# Reading a minibinder's interface with molybdenum cofactor guanylyltransferase

The surface at issue was a patch of helix, strand and loop on molybdenum cofactor guanylyltransferase from Burkholderiales. Small alanines and a proline lay beside exposed backbone, with charged side chains toward the edges. An 84-residue helical minibinder covered it, mainly with its second and fourth helices.

The target sequence: MAEALPAADGLILAGGQGRRVNEADKGLLPWRGRVLVEQVAARLAPQVHRLIISANRNAARYAAYGEVVGDATDWGDWPGPLGGLAAGLAACRQPWLVCVPCDTPLIPQDLAVRLIGSASAAGAALAVAASQGRRHAVCMALRVTLLDNLRACLDAGERKVGRWQDQAGAVEVAFDDMPAAFLNLNTLADFS

The starting binder: SEATFEALVDIGMPEMMEQANRRFDAAIAKDPSIAEEKEKYLREMRAFFEKVRRGELTEEEARIEFFRIFNKAQNFLSKAEAAQ

Backbone model:
Amino acid sequence: MAEALPAADGLILAGGQGRRVNEADKGLLPWRGRVLVEQVAARLAPQVHRLIISANRNAARYAAYGEVVGDATDWGDWPGPLGGLAAGLAACRQPWLVCVPCDTPLIPQDLAVRLIGSASAAGAALAVAASQGRRHAVCMALRVTLLDNLRACLDAGERKVGRWQDQAGAVEVAFDDMPAAFLNLNTLADFS
Amino acid sequence: SEATFEALVDIGMPEMMEQANRRFDAAIAKDPSIAEEKEKYLREMRAFFEKVRRGELTEEEARIEFFRIFNKAQNFLSKAEAAQ
């Protein structure tokens, strides 16, 4: 049980906010002497069958860490994280996809097992991480069979991850045993 | 060098290599022709570790090169497992 990988590919969302020329690519920013995406990849790669990186810039740099996919233009310039999620689902070769942001280097080492296990136990197609009263919407596991639903929501103009997750019947999975696990770029500065 | 090897241990290299080895062996049990790709992967890893031993890579270069070899193996295994 503990030695078997869940039937999942992993997705690191590294795109989206880089539309502006002068905006830094978050996944390539350093933290503790190493770039953020490398640290996220080191945490997620052992939990999944392979990594997919959603990125719209710097594809050559991201390619070391997984298969790089870009957003389709069907939904405008940048349709938010849901666009990268749709691209990742289309490339996924497993029944499940585990998605995380590129700037969460402390994600739990049992993230995939806990999310997929909780979704399966609840009969749900989607689980999302939560801690300390906050949903971490981009930290989720979902069945690849949700791709058509997601595309339909994008076609209808939906761009908010949380609203889509509610419509898809997401279950929240508590990670209060790991209070620092979902620190991101904005919150890592205070963590030594 | 020793510091470079420690940097690889810090990113979880031994655990990732053990996982890749288990997946290759499981895939080979179902399709013995996959053994050729496992041998290629092991050859690439041995060549990589010789560069590390000889001090030819910085810590950053070594981490990136390890991920490239590991990612190639994962992509192959993902395709092979899907066909099974």

Every structure and outcome here was computed, and none was checked by experiment. Each candidate carried a single swap and was compared with the parent, meaning the best design up to that point.

## The target's helix and the loop beyond it

Relative to the parent, tyrosine in place of the binder's Phe67 greatly weakened the predicted association with the target. The phenylalanine, on the fourth helix, had rested against the target's Glu38, Ala41, Ala42 and Tyr65. With tyrosine, the binder could no longer be placed reliably. Tyrosine adds only a hydroxyl, so the likely lesson was that this largely nonpolar site had little tolerance for a polar group.

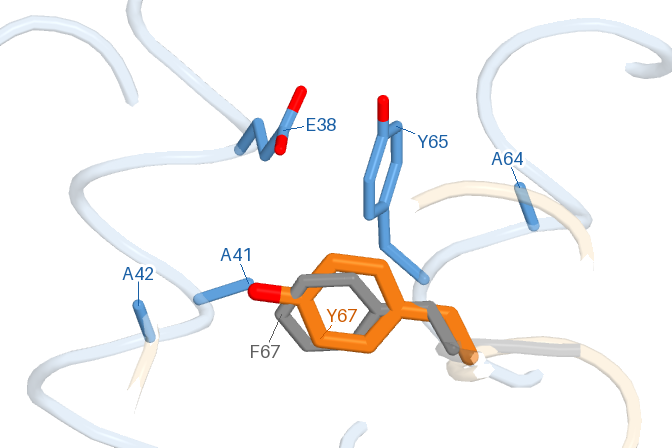
Tyrosine in place of binder Phe67, with the old side chain gray, the new one orange, and target Glu38, Ala41, Ala42, Ala64 and Tyr65 blue. Here and below, any dashes link polar atoms that lie close in one sampled model; some don't hold up in repeat predictions, and the text doesn't count them.

With tryptophan in place of Ile11, on the first helix, the binder was predicted to perform much like the parent. Isoleucine had only grazed the target's Arg34 and Ala42. Tryptophan packed against both and against Gln39, and formed hydrogen bonds involving Gln39 and the backbone of Glu38. The binder's Asp10 also gained a salt bridge to target Arg34, while its Glu15 and Met16 found new packing.

But the binder's Phe67 lost touch with target Glu38 and Ala42, and its Gln19 lost a hydrogen bond to the backbone of target Pro46. Gains and losses apparently cancelled, and the parent stayed.

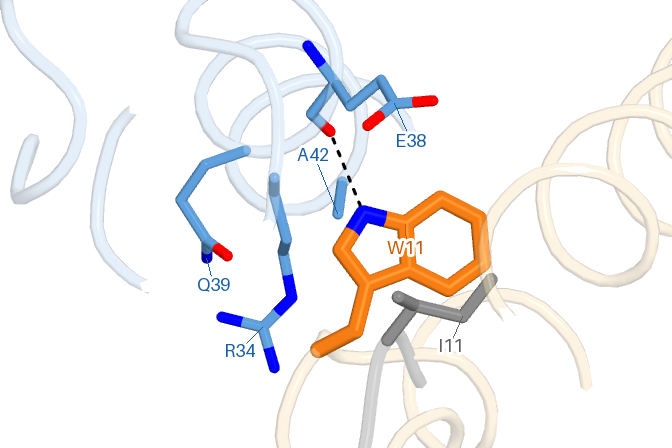
Tryptophan in place of binder Ile11, with target Arg34, Glu38, Gln39 and Ala42.

Owing to asparagine in place of Arg63, on the fourth helix, the modelled complex weakened. The arginine had packed against the target's Arg34 and Glu38 and formed a salt bridge with the latter. Asparagine still touched Glu38 and hydrogen-bonded to it, but the charge pairing and the packing on Arg34 were gone. Those were probably worth more than relief from having a positive charge beside Arg34.

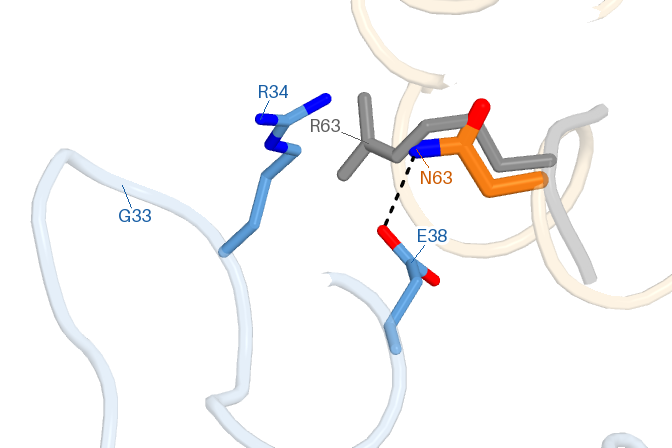
Asparagine in place of binder Arg63, with target Gly33, Arg34 and Glu38.

The model estimated that phenylalanine in place of Asn71, further along that helix, diminished binding. Asparagine had sat against the target's Gly66. The ring merely brushed Leu51, Ala64, Tyr65 and Gly66, and new packing between binder Gln74 and target His49 did not make up for it. This stretch seemed to suit a compact polar residue, offering no pocket for a ring.

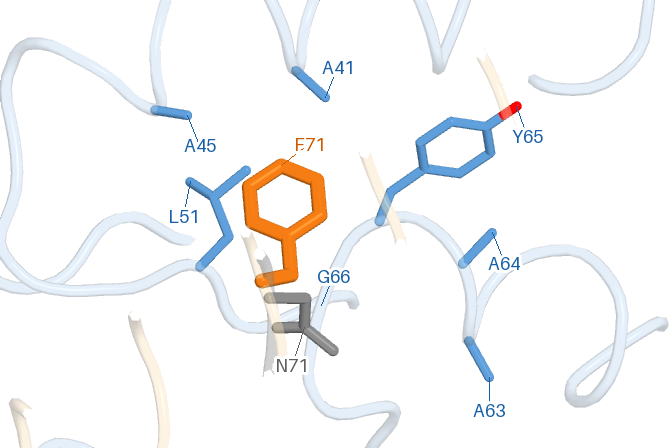
Phenylalanine in place of binder Asn71, with target residues including Leu51, Ala64, Tyr65 and Gly66.

## The edge around the target's Arg93

For aspartate in place of Ser78, near the end of the fourth helix, the computed verdict was strongly detrimental. Serine had hydrogen-bonded to the target's Arg93, so an acid might have looked like a natural partner. Yet the variant settled into no dependable position on the target. Perhaps a charged group was too costly to strip of water here, or was repelled by the target's nearby Asp9.

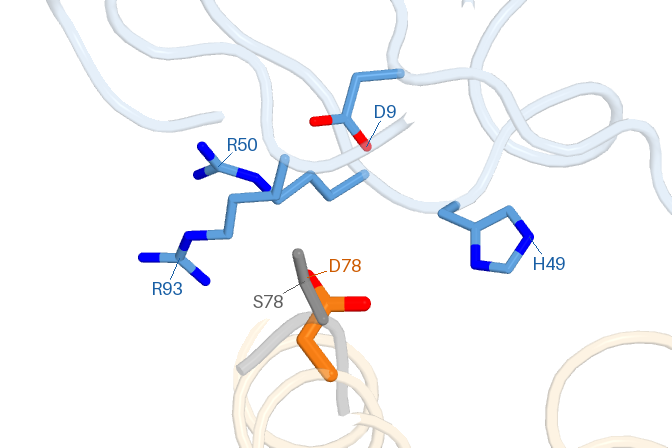
Aspartate in place of binder Ser78, with target Asp9, His49, Arg50 and Arg93.

Compared with the parent, valine in place of the neighboring Lys79 loosened the predicted association. Lysine had lain along the target's Arg93 despite their shared positive charge, whereas valine hardly reached it. The packing of the long side chain may have outweighed the repulsion. Valine, which branches close to the backbone, is also less comfortable in a helix.

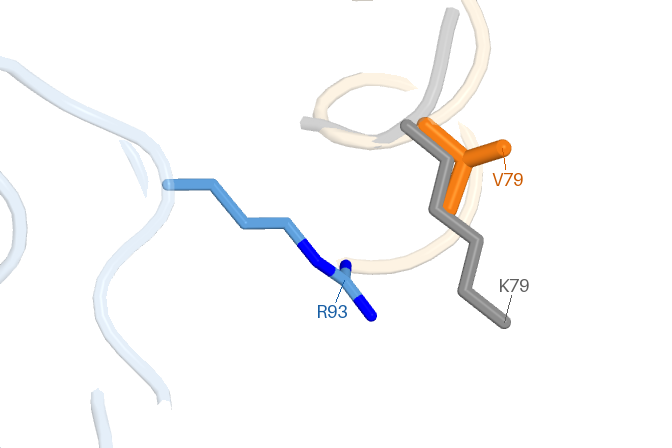
Valine in place of binder Lys79, with target Arg93.

## Along the face of the binder's fourth helix

With aspartate in place of Phe67, the binder fell far below the parent in the predictions. Where the ring had covered the target's Glu38, Ala41, Ala42 and Tyr65, no trustworthy arrangement remained. Aspartate removed the nonpolar surface and would have brought a negative charge near Glu38. Taken with the tyrosine result, this suggested that the site needed a hydrophobic side chain without a polar tip.

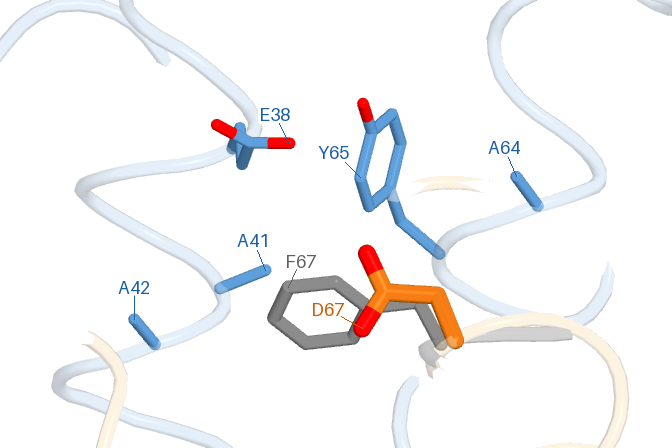
Aspartate in place of binder Phe67, laid onto the earlier design's pose, with target Glu38, Ala41, Ala42, Ala64 and Tyr65.

With glutamate in place of Gln74, the computed complex weakened sharply. Glutamine had hydrogen-bonded to the backbone of the target's Val48 and His49 and packed against Arg50. Glutamate left the binder without a convincing placement. The shapes are nearly identical, but an amide can donate hydrogen bonds and a carboxylate cannot. If backbone carbonyl oxygens were the partners, the swap would have turned attraction into repulsion.

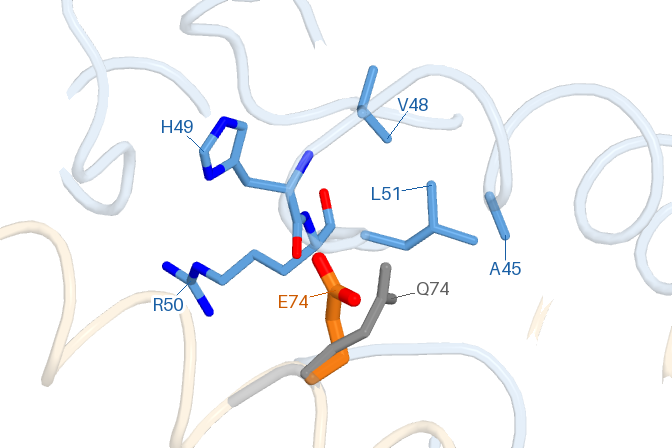
Glutamate in place of binder Gln74, laid onto the earlier design's pose, with target Ala45, Val48, His49, Arg50 and Leu51.

Glutamate in place of Ser78 was estimated to reduce binding severely. The serine's hydrogen bond to target Arg93 again gave way to a complex too uncertain to interpret. Extra reach had not rescued the acid, which pointed to charge or bulk as the trouble, even with the target's Arg50 and Arg93 close by.

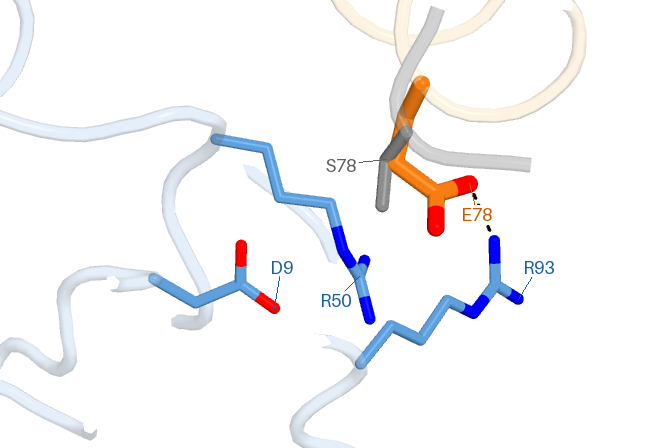
Glutamate in place of binder Ser78, with target Asp9, Arg50 and Arg93.

Tyrosine in place of Phe76, also on the fourth helix, was predicted to be beneficial. Neither residue made lasting contact with the target, so the contacts did not explain the gain. An effect on the binder's own fold was possible, but unproven. This candidate became the parent, and Tyr76 was carried forward.

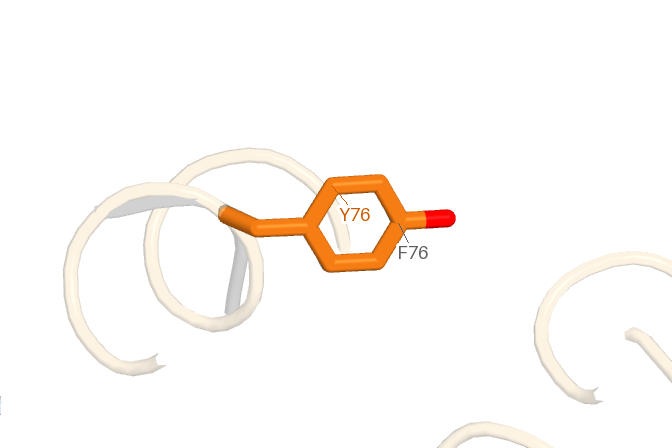
Tyrosine in place of binder Phe76, with no target residue close enough to be drawn.

## The binder's first and second helices

Relative to this new parent, leucine in place of Ile11 weakened the predicted association. Isoleucine had lightly touched the target's Arg34 and Ala42, while leucine packed on Glu38 and Ala42. Elsewhere, the binder's Asn71 exchanged packing on target Gly66 for hydrogen bonds to the backbone of Ala64 and Tyr65, and its Met16 lost contact with target Pro46. That last loss may have outweighed the closer local fit.

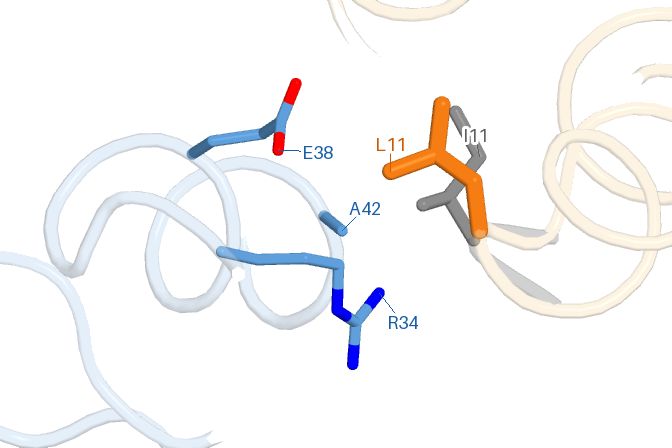
Leucine in place of binder Ile11, with target Arg34, Glu38 and Ala42.

With asparagine in place of Met16, on the second helix, the binder was expected to underperform the parent badly. Methionine had packed on the target's Pro46, and with asparagine no credible binding arrangement emerged. A flexible, nonpolar chain suits a proline ring. A short amide probably could not cover it, and is a poorer helix former besides.

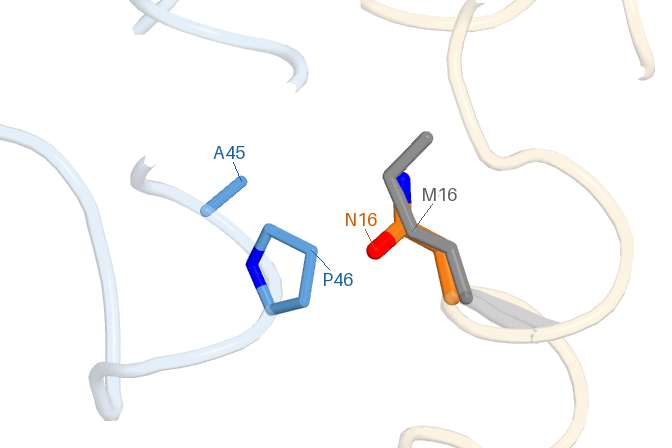
Asparagine in place of binder Met16, with target Ala45 and Pro46.

Owing to phenylalanine in place of Glu18, on the same helix, the predicted complex became far weaker. Glutamate had made no persistent contact with the target, yet the variant could not be positioned with any certainty. The contacts offered no explanation, though trading a charged residue for an oily ring can disturb a binder indirectly.

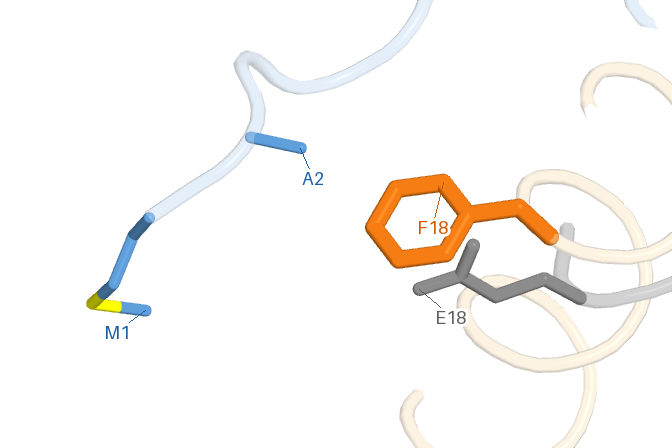
Phenylalanine in place of binder Glu18, with target Met1 and Ala2.

The model estimated that tyrosine in place of Ile11 greatly diminished binding. Isoleucine's glancing contact with the target's Arg34 and Ala42 gave way to no well-defined complex. Size alone could not be the reason, since the larger tryptophan had been tolerated in the earlier parent. The exact shape here seemed to matter, perhaps by influencing how the rest of the binder sat.

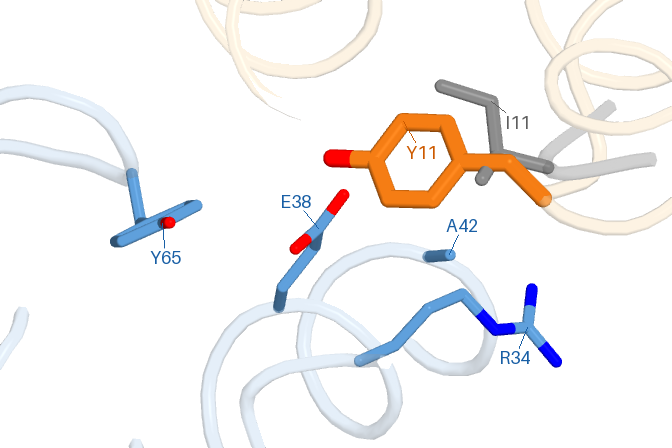
Tyrosine in place of binder Ile11, with target Arg34, Glu38, Ala42 and Tyr65.

## The backbone around the target's His49

For arginine in place of Gln74, the computed verdict was beneficial. In this parent, glutamine had hydrogen-bonded to the backbone of the target's His49 and packed on Arg50. Arginine kept both contacts, added hydrogen bonds to the backbone of Ala45 and Val48, and packed on Ala45 and His49. The binder's Asn71 also shifted from target Gly66 to the backbone of Ala64 and Tyr65, although the same shift had accompanied leucine at position 11 without an overall gain.

Arginine is long and rich in hydrogen-bond donors, which plausibly suited a cluster of backbone carbonyls. That reading also fitted the poor result with glutamate. The swap was kept.

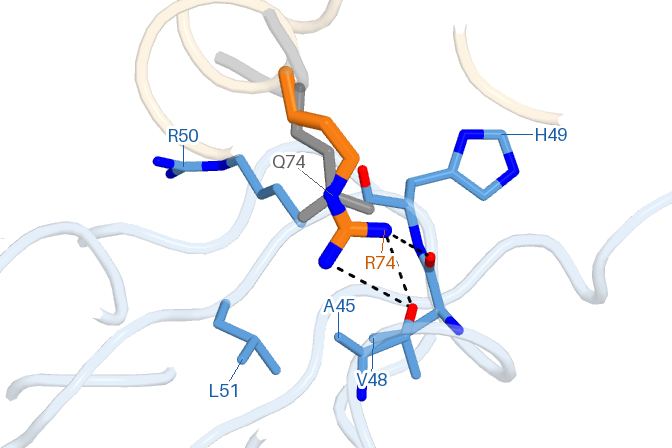
Arginine in place of binder Gln74, with target Ala45, Val48, His49, Arg50 and Leu51.

## The whole interface

The best design overall carried tyrosine in place of Phe76 and arginine in place of Gln74. It was predicted to bind far better than the starting design, with a confidently modelled interface.

Its sequence: SEATFEALVDIGMPEMMEQANRRFDAAIAKDPSIAEEKEKYLREMRAFFEKVRRGELTEEEARIEFFRIFNKARNYLSKAEAAQ

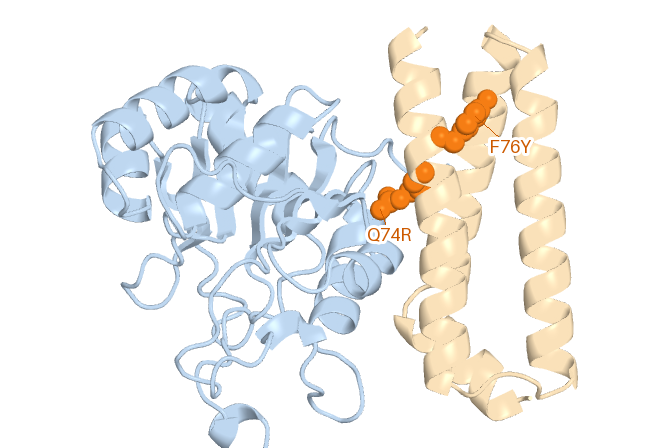
The whole final complex, with the target pale blue, the binder pale orange, and the side chains that differ from the start as orange spheres.

The predictions favored nonpolar cover for the target's helix: binder Phe67 over Ala41 and Ala42, Met16 on Pro46, and Ile11 against Ala42. They also favored polar side chains that met exposed backbone. Binder Arg74 served target Ala45, Val48 and His49, while Asn71 served Ala64 and Tyr65. From the second helix, Gln19 and Arg23 reached target Pro46 and His49, though neither was varied.

At the edges, the predictions preferred long basic side chains, with binder Arg63 paired to target Glu38 and Lys79 lying along Arg93. Position 78 did best as a small, neutral serine, which in the final model joined Asn75 in hydrogen-bonding to target Arg50. Away from direct contact, Tyr76 and Glu18 were the preferred binder residues.

The predictions argued against acids at binder positions 67, 74 and 78, tyrosine at 11 or 67, leucine at 11, phenylalanine at 18 or 71, and the shorter side chains tried at 16, 63 and 79. Above all, they favored hydrogen-bond donors aimed at this target's backbone, with the nonpolar packing beside them left intact.